Substitutions in an antibody Fv directed at an HMA domain-containing protein

The target is an HMA domain-containing protein, with the sequence: MEKVTFNIEGMHCGSCAVGIQMLTSQMDGVTSAEVTYEGKKGTFEYDPTKVKKEDIIKAIADLGYKASE

Starting Fv, with heavy (H:) and light (L:) chains each numbered sequentially: VH: EVQLVESGGGLVQPGGSLRLSCAASGFISDYDIDNWVRQAPGKGLEWVGEINSEGDGYTTHYAESVKGRFTISRDDSKNSLYLQMNSLKTEDTAVYYCAREDLYKDSYGRKIRGGMPWGQGTTVTVSS VL: DIVMTQTPLSLSVTPGQPASISCKSSQSDQLILLILLLNWVLQKPGQSPQRLIYEASKRDSGVPDRFSGSGSGTDFTLKISRVEAEDVGVYYCMQSLEGWTFGQGTKLEIK

Co-folded model of the target and the binder:
């Protein structure tokens, strides 16, 4: 299991953070997704044999936000 | 199952203040967002504002119509949500509801949307 | 600012007949998240609102399967396959992307 924290740009409310958490936590190989609207950050635990951190970045981009380390 | 009960409504003069409470009972989630919604007589539902959980720093957001006059707070030790209403106007006359967006974690670690409980409402009348 | 536009605003239906309510969002970005955060809420006469549908198409607990939600992009629909007397009330679409935004409501009546 690996852990990564991203800065996430474009969130304007708590429901945005909730939506990102829900969708990323449902990705195969992601075991924890904690997104804070106030901190503008997402912390993810994942199985690197199933998902890469670049896949998580792309999933966030597909929602209309920008994730970066 | 979460149950919500509002209290504190009543008659108040324009320019006055009133504090509403919303007590929660039952299972309480750490992943919740608490909301106030109001409904003027004969009108539709209008969102008043939200307060996020402790994990998100209890940040708040408000509808433009109430910004600067209303303040949402919560006290997790009492399972309670509050709406402080200042500088009340006749346009604030409504039934006020609290409502919650629940989120829970399933056995696979996925975050799934839970229920949306609503209280029964408390009536605020702003009139001289 | 997001605007939710419902049509029709009033509906009179014979019991046993279908009903359909449309909801359009002014939000054109973040369409996946819009679906995830799209709800239908019913307020029966004299009662508090209650959620019927979440994530555009998932029925809340205890909601009969004659209620179905669908939609894509910015266009969403609530359908009742066979309207019953207990279905009277005002139906709101609602999204929670930037706070909660309700449609104008659709009043369903039995004729």
């Amino acid at each position: 299991m690996e852990k990564v924290t991203f800065n996430i740009e474009g969130m304007h409310c708590g429901s945005c953070a909730v939506g990102i958490q829900m969708l990323t936590s449902q990705m195969d190989g992601v075991t924890s997704a904690e997104v804070t609207y106030e901190g503008k950050k997402g912390t993810f635990e994942y199985d690197p044999t199933k998902v890469k951190k670049e896949d998580i970045i792309k999933a966030i981009a597909d929602l209309g936000y920008k994730a970066s380390e | 199952e979460v149950q919500l009960v509002e209290s504190g409504g009543g008659l108040v003069q324009p320019g006055g203040s009133l504090r509403l409470s919303c007590a929660a009972s039952g299972f309480i989630s750490d992943y919740d967002i608490d909301n106030w919604v109001r409904q003027a007589p004969g009108k539709g539902l209008e969102w008043v504002g939200e307060i996020n959980s402790e994990g998100d720093g209890y940040t708040t957001h408000y509808a433009e119509s109430v910004k600067g006059r209303f303040t949402i707070s919560r006290d997790d030790s009492k399972n309670s949500l509050y709406l402080q209403m200042n500088s009340l106007k006749t346009e604030d006359t409504a039934v006020y509801y609290c409502a919650r967006e629940d989120l829970y974690k399933d056995s696979y670690g996925r975050k799934i949307r839970g229920g949306m409980p609503w209280g029964q409402g408390t009536t605020v009348t702003v009139s001289s | 600012d997001i605007v939710m536009t419902q049509t029709p605003l009033s509906l009179s239906v014979t019991p046993g007949q279908p009903a359909s309510i449309s909801c359009k969002s002014s939000q054109s970005d973040q369409l996946i998240l819009l679906i995830l955060l799209l709800n239908w809420v019913l307020q029966k006469p004299g009662q508090s609102p209650q959620r019927l549908i979440y994530e555009a198409s998932k029925r809340d607990s205890g909601v009969p399967d004659r209620f179905s939600g669908s939609g894509s992009g910015t266009d969403f629909t609530l359908k009742i396959s066979r309207v019953e007397a207990e279905d009277v009330g005002v139906y709101y679409c609602m999204q929670s992307l930037e706070g909660w935004t309700f449609g104008q409501g659709t009043k369903l009546e039995i004729k």

All structures and changes in binding described here are predictions, not measurements.

With H:G109→Q, in CDR-H3, the predicted interaction with the target is essentially unaffected. Neither the starting Fv nor this variant can be placed reliably on the target, so there are no contacts with which to interpret the added amide side chain. The starting Fv remains the parent.

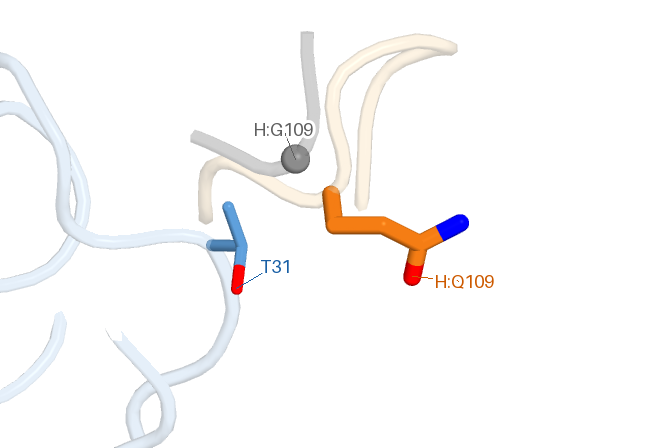
H:G109→Q and target T31, with the old side chain in gray, the new one in orange and the target in blue. The close-ups each come from a single predicted structure, whose polar contacts are dashed; the discussion ignores those that don't recur across predictions.

The H:I112→L variant, also in CDR-H3, looks like an improvement in predicted binding. The Fv now takes a defined position, with H:L112 against Q26 in a target helix (target residues carry no prefix). Leucine is as large as isoleucine but branches farther from the backbone, which may help the loop settle, although the parent's uncertain placement prevents a direct comparison. This variant becomes the parent.

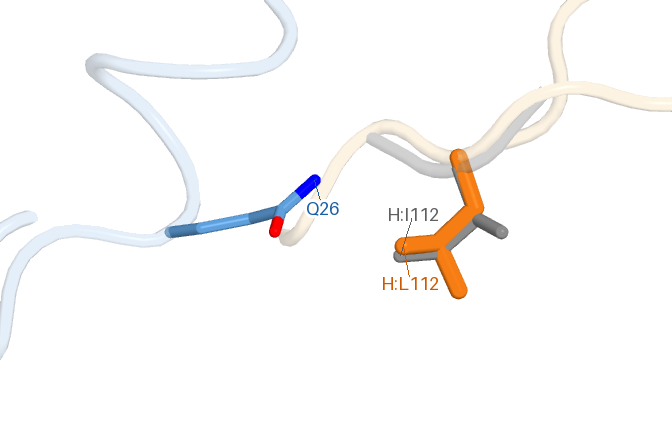
H:I112→L beside target Q26.

H:K111→L, at the adjacent position, is predicted to strengthen binding. The lysine forms a salt bridge with E34, hydrogen bonds to Q21 and the A33 backbone, and bonds through its own backbone to S25 and Q26. Of these polar links, leucine keeps only the backbone bond to S25, and its side chain lies against V18, Q21 and M22. Elsewhere, L:I32 reaches D62 and H:K105 bonds to the A33 backbone, while H:L103 leaves M22 and L:L36 leaves G19 and M22. Covering the nonpolar face of the helix is probably worth more than polar bonds that must compete with water. The substitution is carried forward.

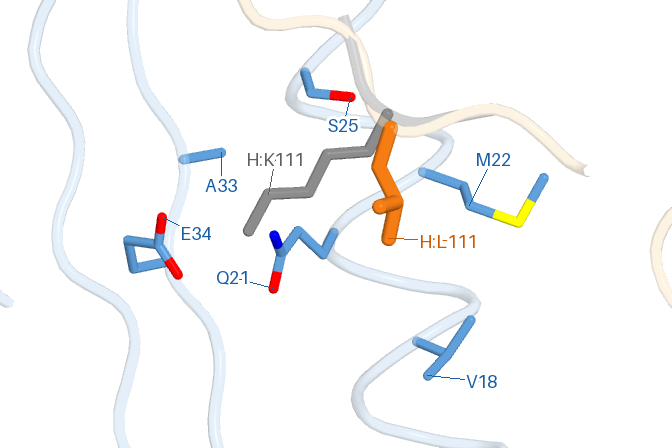
H:K111→L with target V18, Q21, M22, S25, A33 and E34.

With H:L103→E, in CDR-H3, the modelled interaction suffers. Leucine rests against V18, whereas glutamate contacts both V18 and M22. The wider contact brings a carboxylate close to nonpolar side chains, where shedding water is likely to be costly. The bonds from H:G57 to E38 and from H:K105 to A33 are also lost, and new contacts of L:Q30 with Y65 and L:L36 with G19 do not compensate. The parent keeps H:L103.

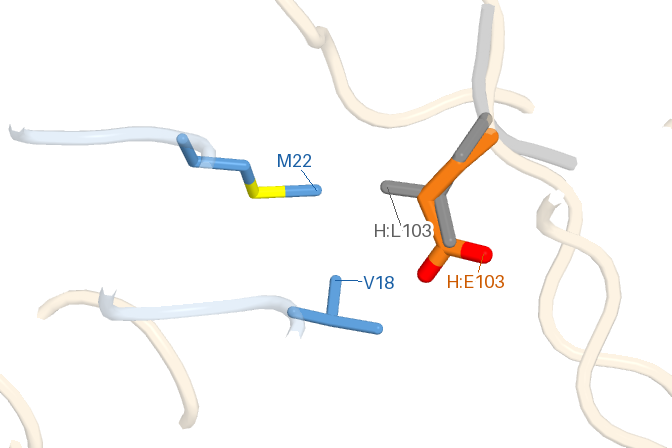
H:L103→E with target V18 and M22.

The H:D56→E variant, in CDR-H2, looks like a wash in the prediction. Both acidic side chains hydrogen bond to the backbone of the target loop at Y37 and E38 and lie against Y37. The longer glutamate also reaches T36, to no evident advantage. The shared carboxylate appears to do the same job at either length, and the parent is retained.

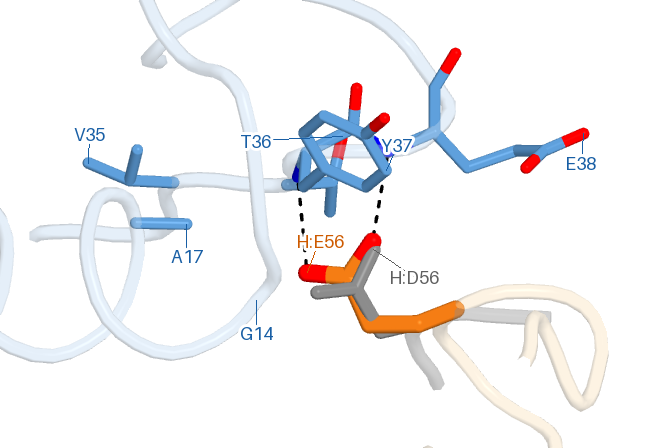
H:D56→E with nearby target residues, including T36, Y37 and E38.

H:N52→S, also in CDR-H2, leaves predicted binding unchanged. Asparagine only grazes G14, and the shorter serine makes no lasting contact with the target. Elsewhere, L:E98 meets C13 and H:K105 loses its bond to A33. The asparagine seems to contribute little that shortening could remove. The substitution is not carried forward.

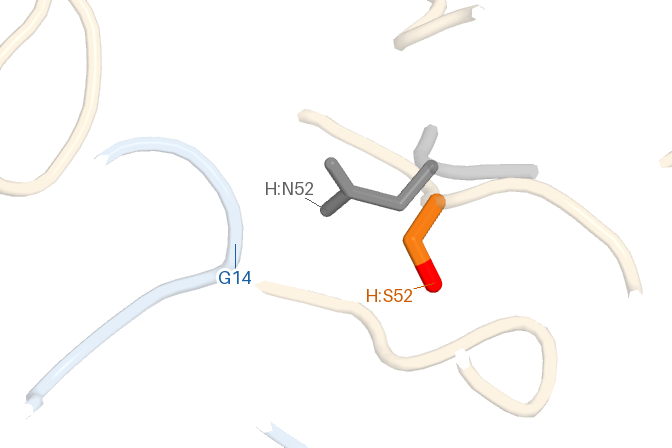
H:N52→S near target G14.

The computed interaction between the target and the H:R110→H variant is unaffected. At this CDR-H3 position, arginine and histidine both lie against Q26, and the only other change is the loss of the L:I32 contact with D62. Because histidine is mostly neutral, the result suggests that this contact does not depend on a positive charge. The parent keeps arginine.

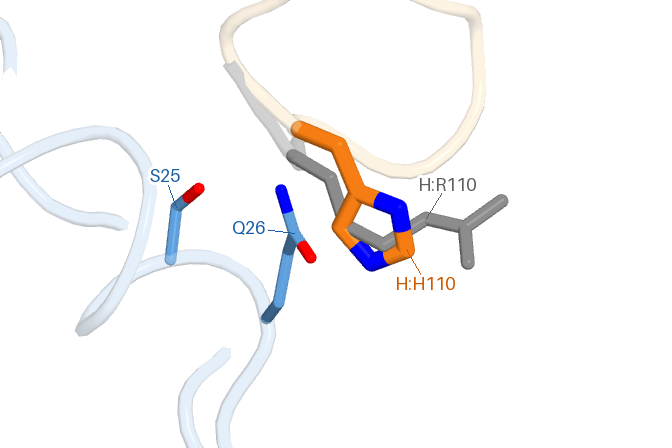
H:R110→H with target S25 and Q26.

The H:L103→I variant looks like a step backward in predicted binding. Isoleucine adds M22 to the V18 contact made by leucine, and H:E50 gains a hydrogen bond to the G14 backbone, while H:K105 loses its bond to A33. These contacts do not readily explain the decline. With size and hydrophobicity nearly constant, one possibility is that branching next to the backbone fits this part of the loop poorly. The parent stands.

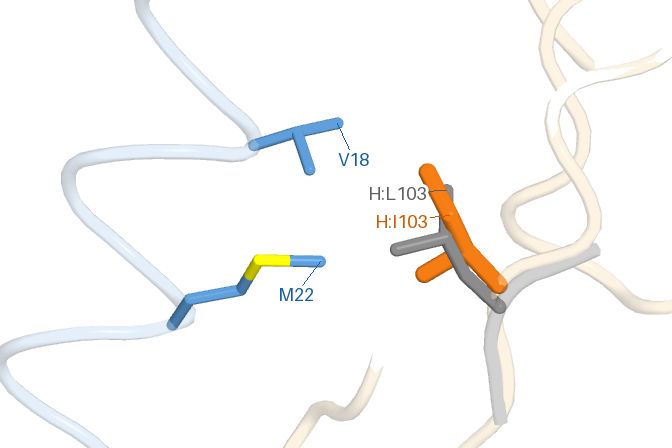
H:L103→I with target V18 and M22.

H:R110→G is predicted to weaken binding. The contact between arginine and Q26 disappears, and glycine merely brushes S25. Hydrogen bonds are also lost from H:L111 to S25, from H:K105 to A33 and from H:G57 to E38. Since histidine is tolerated here, the position seems to need a side chain that can rest on Q26, and the flexibility of glycine may additionally loosen CDR-H3. Arginine is retained.

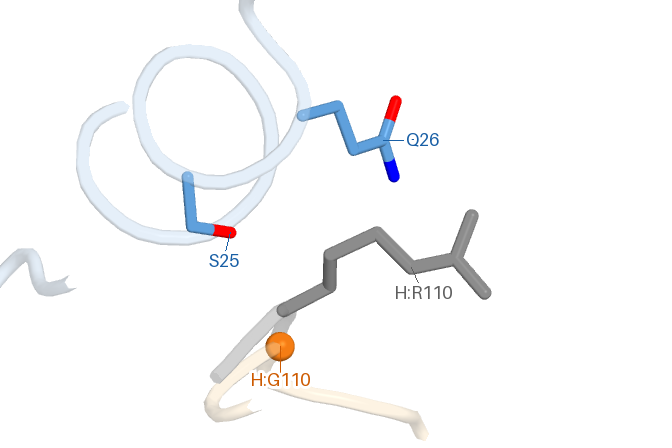
H:R110→G with target S25 and Q26.

With H:G55→S, in CDR-H2, the predicted interaction is about the same. Glycine and serine each make only marginal contact with T36, and the added hydroxyl finds no hydrogen-bond partner on the target. The nearby backbone bond from H:G57 to E38 is lost without evident cost, which suggests that it is not decisive by itself. The parent is unchanged.

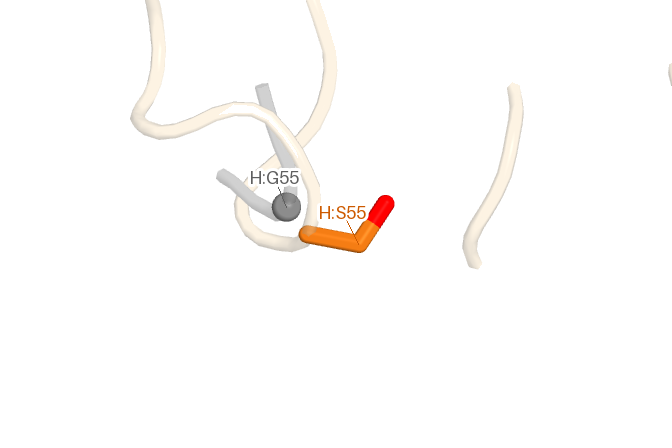
H:G55→S, with no target residue close enough to be drawn.

The L:E55→K variant, in CDR-L2, looks like a setback in the prediction. Glutamate has only a glancing contact with M22, and lysine has no persistent target contact, while L:E98 picks up C13. Such small differences do not account for the outcome. The charge reversal may act indirectly, through the electrostatics or conformation of neighboring loops. The parent keeps glutamate.

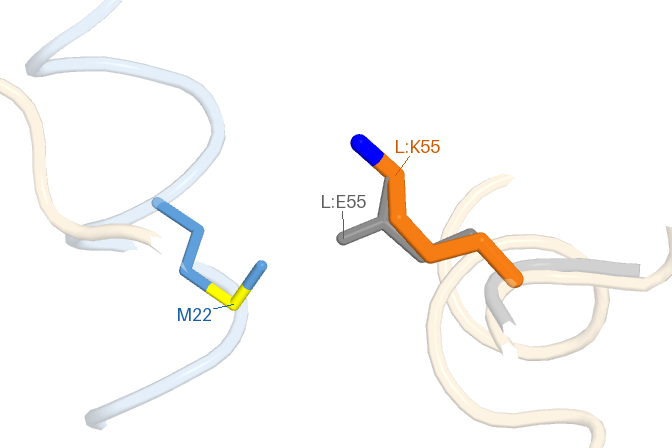
L:E55→K near target M22.

H:L111→A weakens computed binding to the target. Alanine still touches Q21 and M22 and keeps the backbone bond to S25, but it no longer reaches V18. A further backbone bond to Q26 and a contact between L:Q30 and Y65 do not make up the difference. Leucine thus outranks both lysine and alanine, and it alone contacts V18, which points to a need for a nonpolar side chain of sufficient length. Leucine stays in the parent.

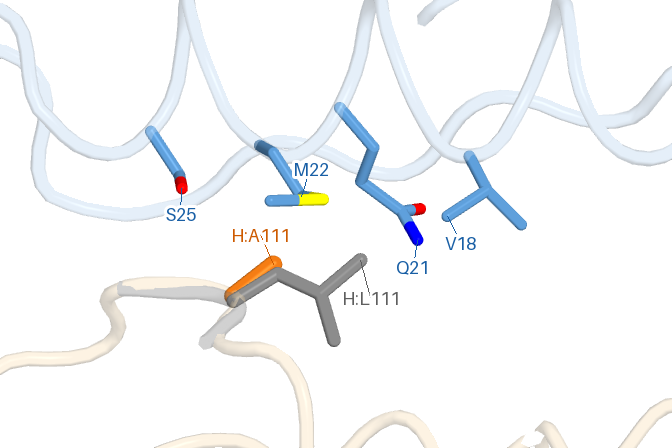
H:L111→A with target V18, Q21, M22 and S25.

With L:L37→F, in CDR-L1, the predicted interaction benefits greatly. Leucine has no stable contact with the target, whereas phenylalanine lies across S15, V18 and G19. Because G19 has no side chain, it probably leaves a shallow space on the helix that a flat ring can cover closely. The gain comes despite the loss of the H:K105 bond to A33 and the L:I32 contact with D62. This variant becomes the parent.

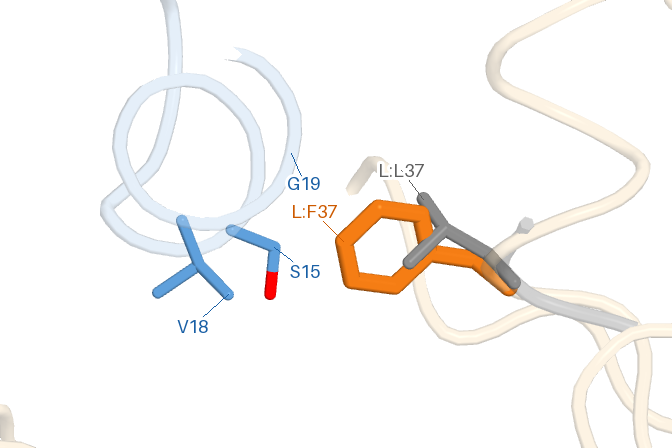
L:L37→F with target S15, V18 and G19.

The L:F37→R variant looks like a large step backward in modelled binding. The close fit of the ring against S15, V18 and G19 gives way to faint contacts with S15, V18 and M22, and L:S96 loses its backbone bond to S15. The heavy chain gains contacts (H:I33 with V18, H:E50 with S15 and H:L111 with Q26), but these fall well short of compensating. Size alone appears insufficient here, since a flexible, charged side chain is a poor match for this largely nonpolar patch. Phenylalanine is retained.

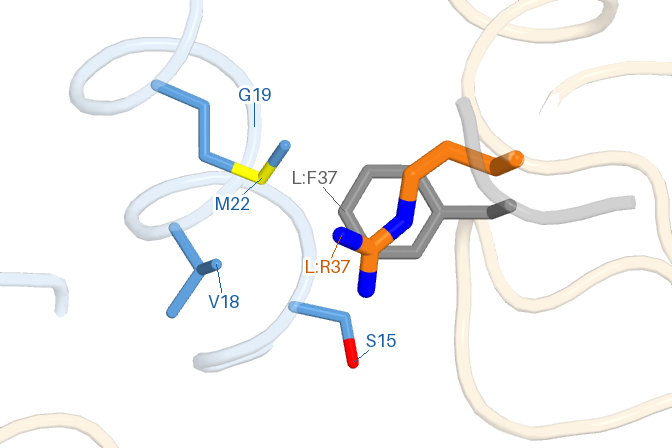
L:F37→R with target S15, V18, G19 and M22.

H:R113→W, in CDR-H3, leaves predicted binding much as it is. Both side chains lie against M22. With tryptophan, L:L36 also meets M22, and a close approach between the negative charges of H:D56 and E38 is relieved, yet no net gain follows. The indole may simply replace the surface that arginine already offers to the methionine. The parent keeps arginine.

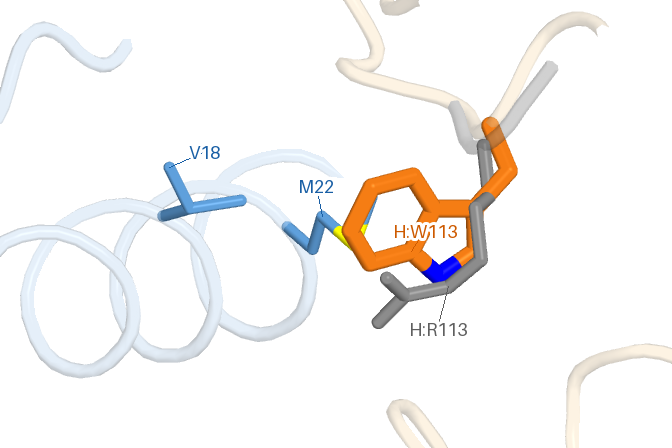
H:R113→W with target V18 and M22.

The modelled interaction between the target and the L:L33→I variant is unaffected. In this part of CDR-L1, either isomer sits against G19, L63 and Y65, and the only difference elsewhere is an added backbone bond from H:L111 to Q26. Unlike H:103, this site seems to accept an aliphatic side chain with either branching pattern. The substitution is not carried forward.

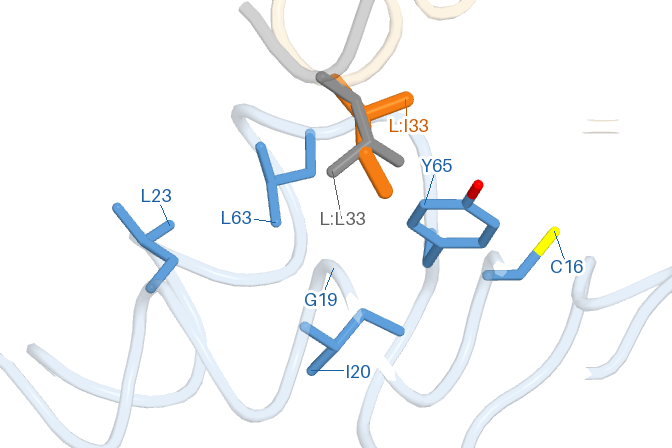
L:L33→I with target C16, G19, I20, L23, L63 and Y65.

The H:L103→F variant looks like an improvement in predicted binding. Phenylalanine spans V18 and M22, where leucine reaches only V18. L:L36 also gains M22, while H:R113 leaves it and H:H61 leaves C13. Glutamate and isoleucine reach the same target residues and rank below leucine, albeit in an earlier parent, so touching M22 is not enough. The advantage plausibly comes from a broad, uncharged ring that suits valine and methionine without branching next to the backbone. The substitution is kept.

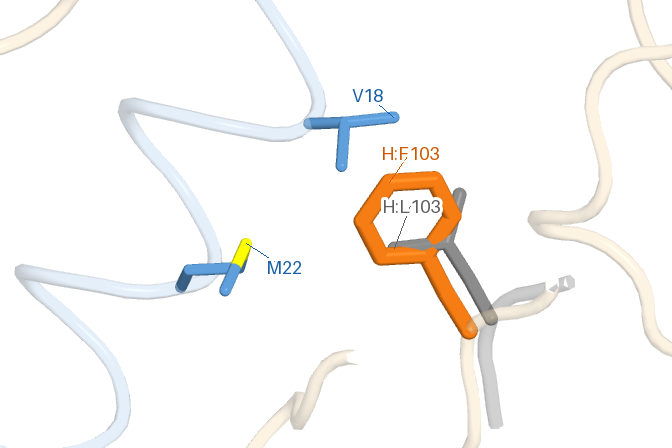
H:L103→F with target V18 and M22.

The best design overall is H:L103→F + H:K111→L + H:I112→L + L:L37→F. Its predicted binding is far better than that of the starting Fv, and its interface is modelled with confidence.

Final sequence: VH: EVQLVESGGGLVQPGGSLRLSCAASGFISDYDIDNWVRQAPGKGLEWVGEINSEGDGYTTHYAESVKGRFTISRDDSKNSLYLQMNSLKTEDTAVYYCAREDFYKDSYGRLLRGGMPWGQGTTVTVSS VL: DIVMTQTPLSLSVTPGQPASISCKSSQSDQLILLILFLNWVLQKPGQSPQRLIYEASKRDSGVPDRFSGSGSGTDFTLKISRVEAEDVGVYYCMQSLEGWTFGQGTKLEIK

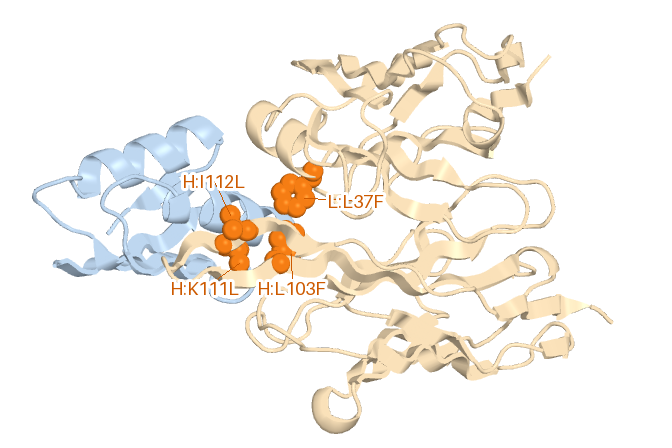
The final complex, with the target in pale blue, the Fv in pale orange and the side chains that differ from the start as orange spheres.

The predictions favor a binder that covers the target's helical surface from S15 to Q26, especially V18, G19 and M22, with well-fitted nonpolar side chains. Phenylalanine at L:37, over S15, V18 and G19, gives the largest gain. Phenylalanine at H:103 and leucine at H:111 both cover V18 and M22, and leucine is preferred to isoleucine at H:112. H:110 is best given a side chain that reaches Q26, with arginine and histidine serving about equally, while L:33 accepts leucine or isoleucine against G19, L63 and Y65.

Polar contacts surround this core in the final model. H:Y31 and H:K105 engage E34, H:D56 bonds to the backbone of Y37 and E38, and the L:S96 backbone bonds to S15, although no variant isolates the value of these bonds. The substitutions examined at H:52, H:55, H:56 and H:113 make little predicted difference. The predictions disfavor glutamate or isoleucine at H:103, arginine at L:37, lysine or alanine at H:111, glycine at H:110 and charge reversal at L:55. Across the central helical patch, they favor nonpolar side chains of suitable shape and reach over charged ones.